Engineer: Our target is the E9imm peptide from Actinomycetes, and the site is a set of helices and loops bearing acidic and aromatic side chains. The binder is a nanobody, numbered sequentially rather than by an antibody scheme.

Target: MGAVEMTRAEAVALVQRIMEADYASDDEVDGWLDRLDRALACPSGYVSDLIFWPPERELSADEVVGQALAYRPIAL

Starting nanobody: EVQLVESGGGLVQAGGSLRLSCAASGSFSRIYVMGWYRQAPGKQRVVVASINIRLTTKYSNSVKGRFTISRDNAKNTVYLQMNSLKPEDTAVYYCWLKGLNMQEYWGQGTQVTVSS

In silico complex, binder last:
């Protein structure tokens, strides 16, 4: 159990709300993006880049969460 | 409503330089990413360079080392410094941005023509 509890399904739903512009202020979206980065163990801004600045094509919410989960770096 | 005003295009000899500017006005949502696309006659519009709110940059391979993108977040303005221009860079250059509200906006385009 991590410090921020969020299931995969909850993460996908939150990304979907962001992508649908489900009426968040900039501050609310910032908070959601920060929560996603922490819950998915990503560096600050990583999930944001997948949503707003994908490398080749728009990703689905499920694809965003899947790629964020794949980021988990190997401890060196 | 967001409006994009582009400037700096024109005609230049190969090897020369141009600097494009694009200012966004009227935005109610914070701008996450800004960038430049170009479209040569008969071709698809393709990305040239883009820059996110944290100033991380991406460049197409064809312009790496020659073009530099920058942005001024306080002015909602993005710049493209184009050095060592080639005839292949001839295109209409479009400013583009995406806000936190997922809205995308495009400029009218500015012609860049590089003569050999």
């Amino acid at each position: 159990m991590g410090a921020v509890e969020m299931t995969r399904a909850e993460a996908v739903a939150l990304v979907q709300r962001i992508m649908e512009a489900d009426y968040a202020s900039d501050d609310e979206v910032d908070g959601w993006l920060d929560r996603l980065d922490r819950a998915l163990a990503c560096p600050s801004g990583y999930v944001s880049d997948l949503i707003f600045w994908p490398p080749e094509r728009e990703l689905s919410a499920d694809e965003v969460v899947g790629q964020a989960l794949a980021y988990r770096p190997i401890a060196l | 409503e967001v409006q994009l005003v582009e400037s700096g295009g024109g005609l230049v000899q190969a090897g020369g330089s141009l600097r494009l500017s694009c200012a966004a006005s009227g935005s109610f949502s914070r701008i996450y990413v800004m960038g430049w696309y170009r479209q040569a006659p008969g071709k698809q519009r393709v990305v040239v360079a883009s820059i996110n709110i944290r100033l991380t940059t991406k460049y197409s391979n064809s312009v790496k080392g020659r073009f530099t993108i920058s942005r001024d977040n306080a002015k909602n303005t993005v710049y493209l410094q184009m050095n060592s221009l080639k005839p292949e860079d001839t295109a209409v250059y479009y400013c583009w941005l995406k806000g936190l509200n997922m809205q995308e906006y495009w400029g009218q385009g500015t012609q860049v023509t590089v003569s050999s």

Analyst: All structures and outcomes here are computed predictions, not measurements. Initially, the binder's CDR1 meets target Asp26, Asp30 and Asp49, CDR2 gathers around target Trp53, and CDR3 covers target Phe52. Each step is compared with the incumbent, the best design so far.

Engineer: How do Ser29→Gly, Asn52→Gly and Thr56→Ala affect binding?

Analyst: Unfavourably: predicted binding suffers. Binder Ser29 and Asn52 hydrogen-bond to target Asp26 and Asp49 respectively, and the glycines keep neither bond. Ala56 still rests against target Trp53, so the glycines are the likelier cause.

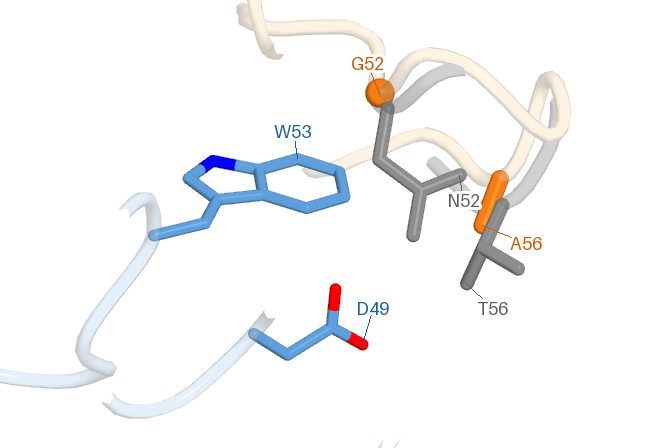
Asn52→Gly and Thr56→Ala beside target Asp49 and Trp53, with old side chains gray, new ones orange and target residues blue. Dashes in these pictures mark polar contacts in a single prediction; the text counts only contacts that most of the models share.

Engineer: Are Tyr32→Phe and Thr56→Tyr likely to reinforce the interaction?

Analyst: No, they are expected to undermine it. Both positions keep their packing, but binder Phe32 lacks the hydroxyl, and the hydrogen bonds to target Asp49's side chain and backbone disappear. That plausibly accounts for the decline.

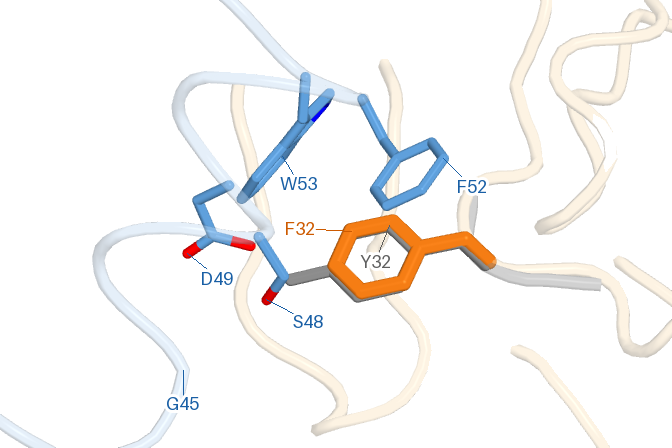
Tyr32→Phe beside target Ser48, Asp49 and Phe52.

Engineer: Do Ser50→Tyr, Thr56→Leu and Leu100→Ser cost us anything?

Analyst: Yes, much predicted binding is lost, and no reliable pose emerges. Binder Ser50 hydrogen-bonds to target Trp53, where tyrosine may be too bulky, while serine may be too small to replace Leu100 against target Asp26 and Phe52.

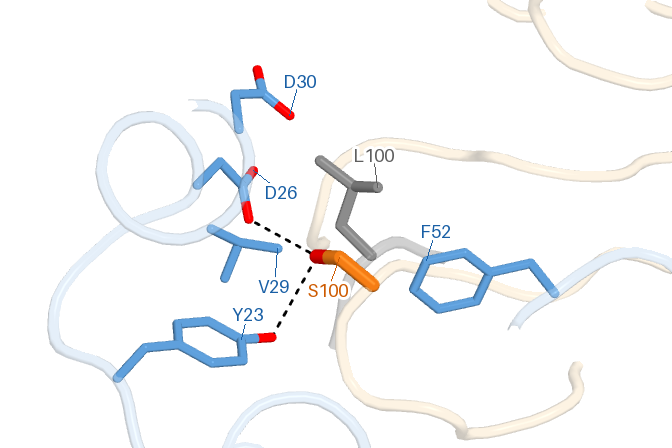
Leu100→Ser beside target Asp26 and Phe52.

Engineer: How does Ile51→Tyr rank against the incumbent?

Analyst: Below it in predicted binding. Either side chain at this CDR2 position only grazes target Trp53, and binder Tyr32 even gains a hydrogen bond to target Ser48. The contacts don't explain the drop.

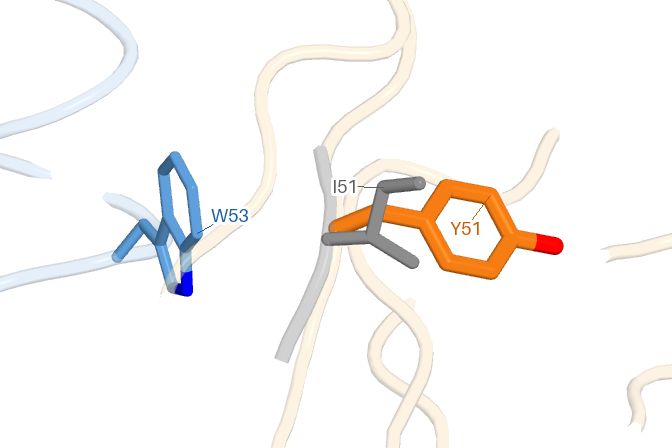
Ile51→Tyr beside target Trp53.

Engineer: What is the effect of Arg30→Asn, Asn52→Trp and Thr56→Val?

Analyst: Predicted binding suffers badly, and the binder cannot be placed with confidence. Asparagine cannot reproduce binder Arg30's salt bridge to target Asp30, and tryptophan may crowd the spot where Asn52 meets target Asp49 and Trp53.

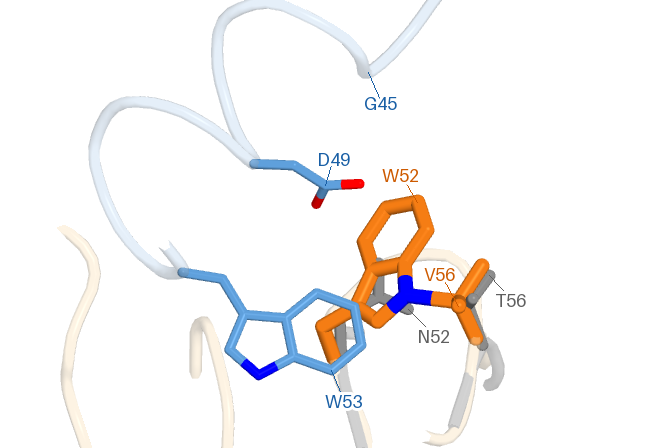
Asn52→Trp and Thr56→Val, laid onto the incumbent's pose beside target Asp49 and Trp53.

Engineer: Would Ser29→Arg, Tyr32→Thr and Asn101→Val strengthen the interaction?

Analyst: No, they are predicted to weaken it greatly, leaving the pose uncertain. Binder Asn101 has little contact to lose, but Ser29 bonds to target Asp26, and threonine probably cannot match Tyr32's reach across target Ser48, Asp49 and Phe52.

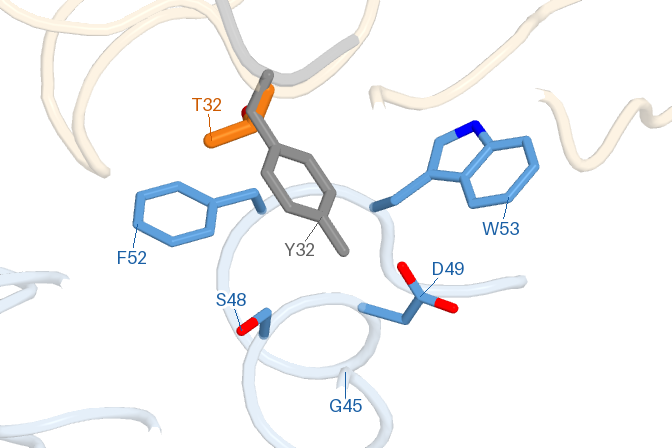
Tyr32→Thr, laid onto the incumbent's pose beside target Ser48, Asp49 and Phe52.

Engineer: Is there a cost to Val33→Ile, Arg54→Ser and Thr56→Leu?

Analyst: Yes, modelled binding falls. Binder Ile33 adds contact with target Phe52, but Ser54 gives up arginine's salt bridge to target Asp49 and hydrogen bond to target Gly45. Binder Tyr32 also loses part of its hold on that aspartate. These losses seem to outweigh the added packing.

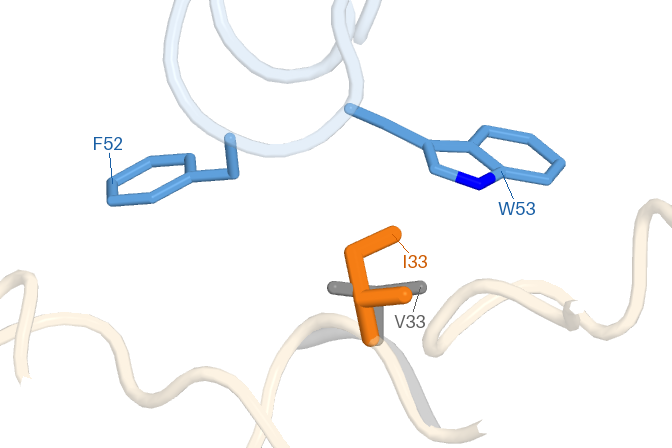
Val33→Ile beside target Phe52 and Trp53.

Engineer: Where does Leu100→Ile rank?

Analyst: About level in predicted binding, so the starting design remains the incumbent. This CDR3 residue adds contact with target Val29 and a backbone hydrogen bond to target Tyr23, without evident benefit.

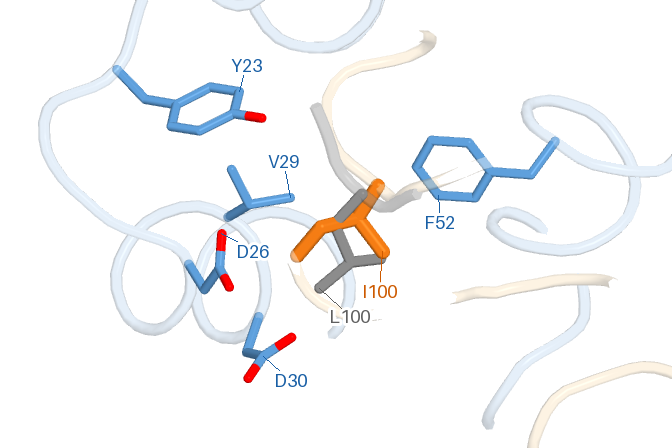
Leu100→Ile beside target Tyr23, Asp26, Val29 and Phe52.

Engineer: How would you characterise Lys98→Arg?

Analyst: Favourable: predicted binding improves, making this the incumbent. In CDR3, arginine keeps lysine's salt bridge to target Glu58 and its contact with target Phe52, and adds a hydrogen bond to that phenylalanine's backbone. Its broad guanidinium group probably serves both partners at once.

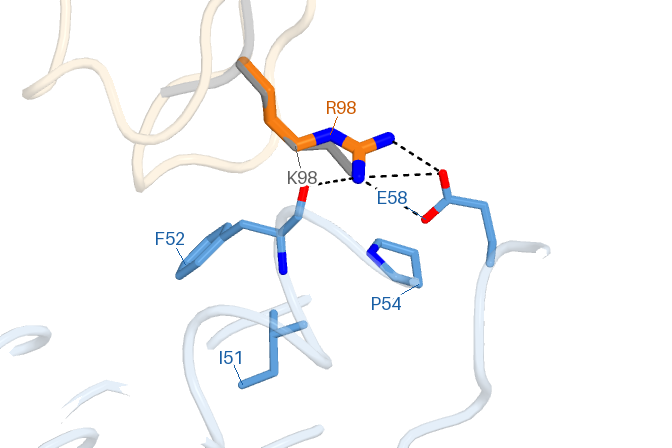
Lys98→Arg beside target Phe52 and Glu58.

Engineer: Are Tyr32→Asn, Ile51→Val and Arg98→His likely to reinforce binding?

Analyst: No, they are expected to undermine it severely. With no trustworthy pose, I can only infer that the shorter, mostly neutral histidine loses target Glu58, while asparagine cannot replace binder Tyr32's ring against target Phe52.

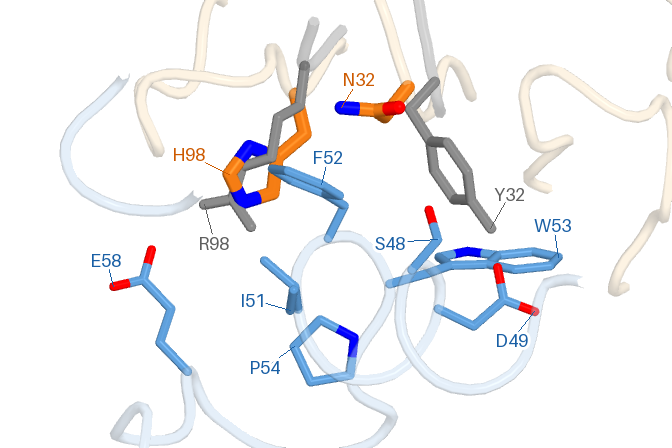
Tyr32→Asn and Arg98→His beside target Asp49, Phe52 and Glu58.

Engineer: Do Lys58→Arg and Glu104→Gln cost us anything?

Analyst: No, they gain predicted binding, and both carry forward. Binder Arg58, in CDR2, keeps the hydrogen bond to target Trp53's backbone and also reaches target Pro55. In CDR3, Gln104 removes a negative charge near target Glu58. Added packing, relieved repulsion or both could be responsible.

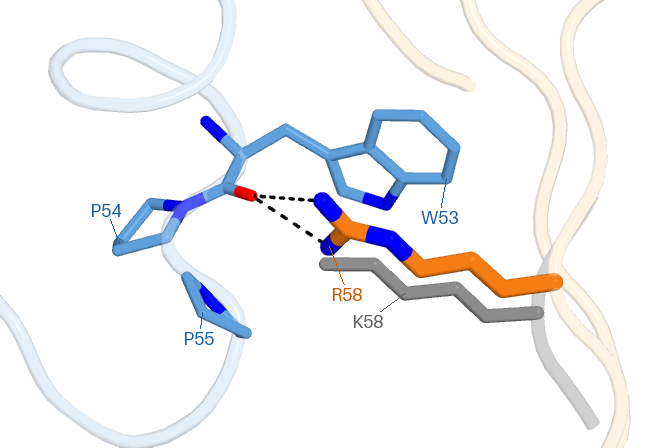
Lys58→Arg beside target Trp53, Pro54 and Pro55.

Engineer: How does Leu100→Ile rank against this incumbent?

Analyst: Level again in predicted binding, so it is not adopted here. Binder Leu100 now makes the backbone bond to target Tyr23 too, and isoleucine's extra contact with target Val29 seems to matter little.

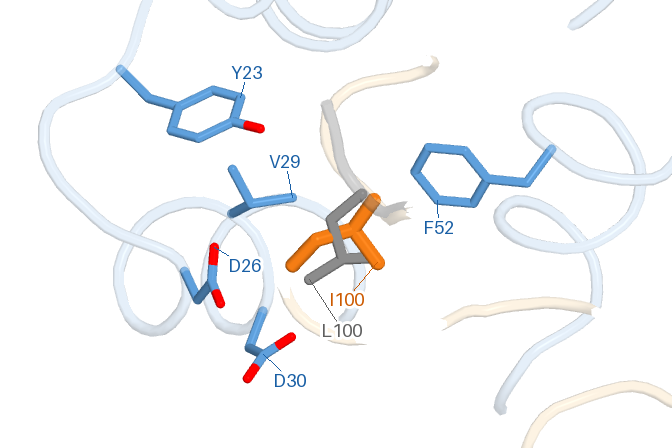
Leu100→Ile near target Tyr23, Val29 and Phe52.

Engineer: What do Phe28→Ile, Tyr32→Lys and Leu100→Ile do to binding?

Analyst: It is predicted to improve, and all three join the incumbent. Binder Lys32 trades tyrosine's bonds to target Asp49 for a salt bridge to target Asp30, while still lying against target Phe52. Binder Val33 gains contact with that phenylalanine. Ile100 loses it and target Tyr23 but reaches target Val29, and binder Ser29 loses its bond to target Asp26. Position 28 has no lasting contact either way. The salt bridge is a plausible cause, though no variant isolates it.

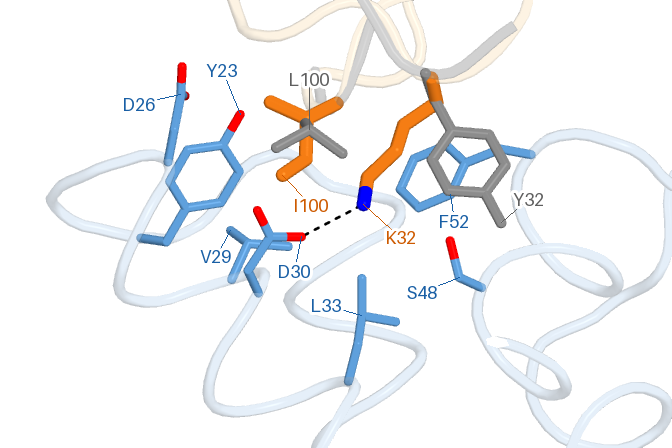
Tyr32→Lys and Leu100→Ile beside target Asp26, Val29, Asp30 and Phe52.

Engineer: Would Lys32→Tyr and Arg98→Lys reinforce the interaction?

Analyst: No, the modelled interaction is far weaker. Binder Tyr32 regains its bonds to target Asp49, but this position's bridge to target Asp30 goes, as does position 98's bond to target Phe52's backbone. Binder Val33 and Met102 also lose some packing. This supports Lys32 and Arg98 as a pair, without apportioning credit.

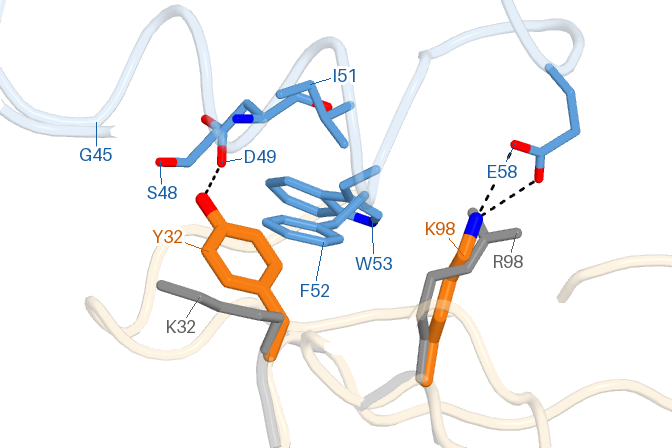
Lys32→Tyr and Arg98→Lys beside target Asp49, Phe52 and Glu58.

Engineer: Do we pay anything for Lys32→Arg and Asn101→Asp?

Analyst: Yes, predicted binding drops. Binder Arg32 keeps the bridge to target Asp30 and adds a hydrogen bond to target Ser48, but Asp101 loses the backbone bond that Asn101 now makes to target Tyr23. That loss, or adding negative charge near an acidic surface, may be the cause, although arginine cannot be cleared.

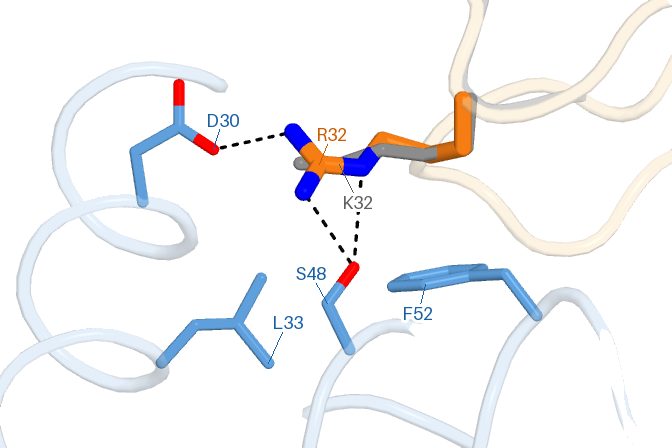
Lys32→Arg beside target Asp30, Ser48 and Phe52.

Engineer: Where does Ile100→Tyr stand against the incumbent?

Analyst: Below it in predicted binding. Binder Tyr100 adds hydrogen bonds to target Tyr23 and Asp30, and binder Arg30 exchanges packing for a salt bridge at target Asp26. The contacts look richer, so they don't explain the result.

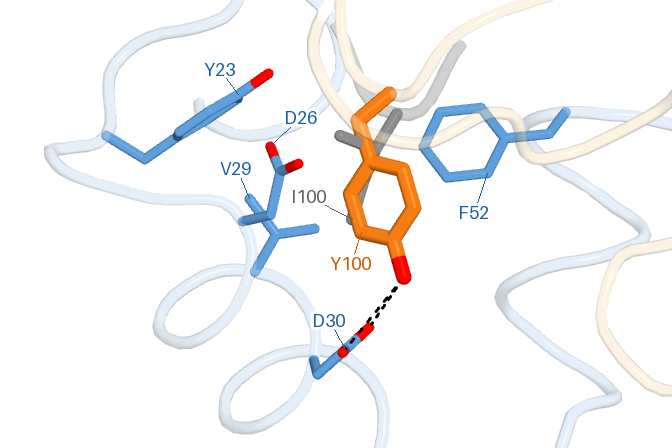
Ile100→Tyr beside target Tyr23, Asp26, Val29 and Asp30.

Engineer: Which design is best overall?

Analyst: The one carrying Phe28→Ile, Tyr32→Lys, Lys58→Arg, Lys98→Arg, Leu100→Ile and Glu104→Gln. Its predicted binding is far better than the starting design's, and its interface is modelled with confidence.

Final nanobody: EVQLVESGGGLVQAGGSLRLSCAASGSISRIKVMGWYRQAPGKQRVVVASINIRLTTRYSNSVKGRFTISRDNAKNTVYLQMNSLKPEDTAVYYCWLRGINMQQYWGQGTQVTVSS

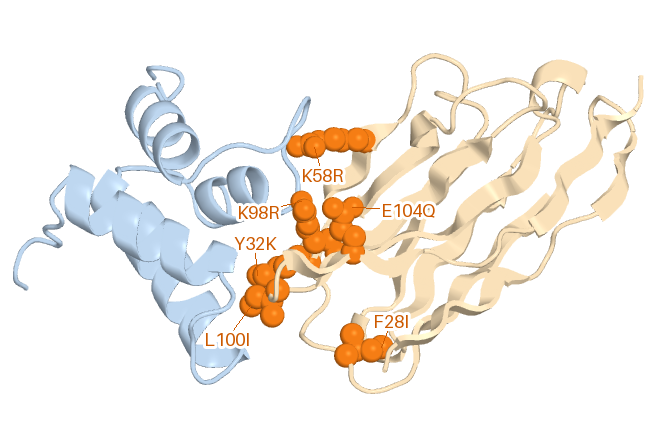
The whole final complex, target pale blue and binder pale orange, with side chains that differ from the start as orange spheres.

Engineer: So what does this target want from a binder?

Analyst: The predictions favour positive side chains facing its acids, with close packing around its Phe52 and Trp53. Binder Arg30 pairs with target Asp27 and Asp30, Lys32 with target Asp30, and Arg98 with target Glu58. Arginine at 98 is the only gain traced to a single swap.

Target Trp53 is enclosed by the binder's compact Val33, Ser50, Asn52 and Thr56, with Arg58 bonding to its backbone. In CDR3, the predictions favour leucine or isoleucine at 100 and neutral amides at 101 and 104. Binder Met102, never varied, lies against target Met19, Ile51 and Phe52.

They disfavour tyrosine at binder positions 51 and 100. Less certainly, since those swaps come in groups, they argue against bulky rings at 50 and 52, short polar residues at 32, losing Arg30 or Arg54, and acids at 101 or 104. Extra contacts alone do not guarantee better predicted binding.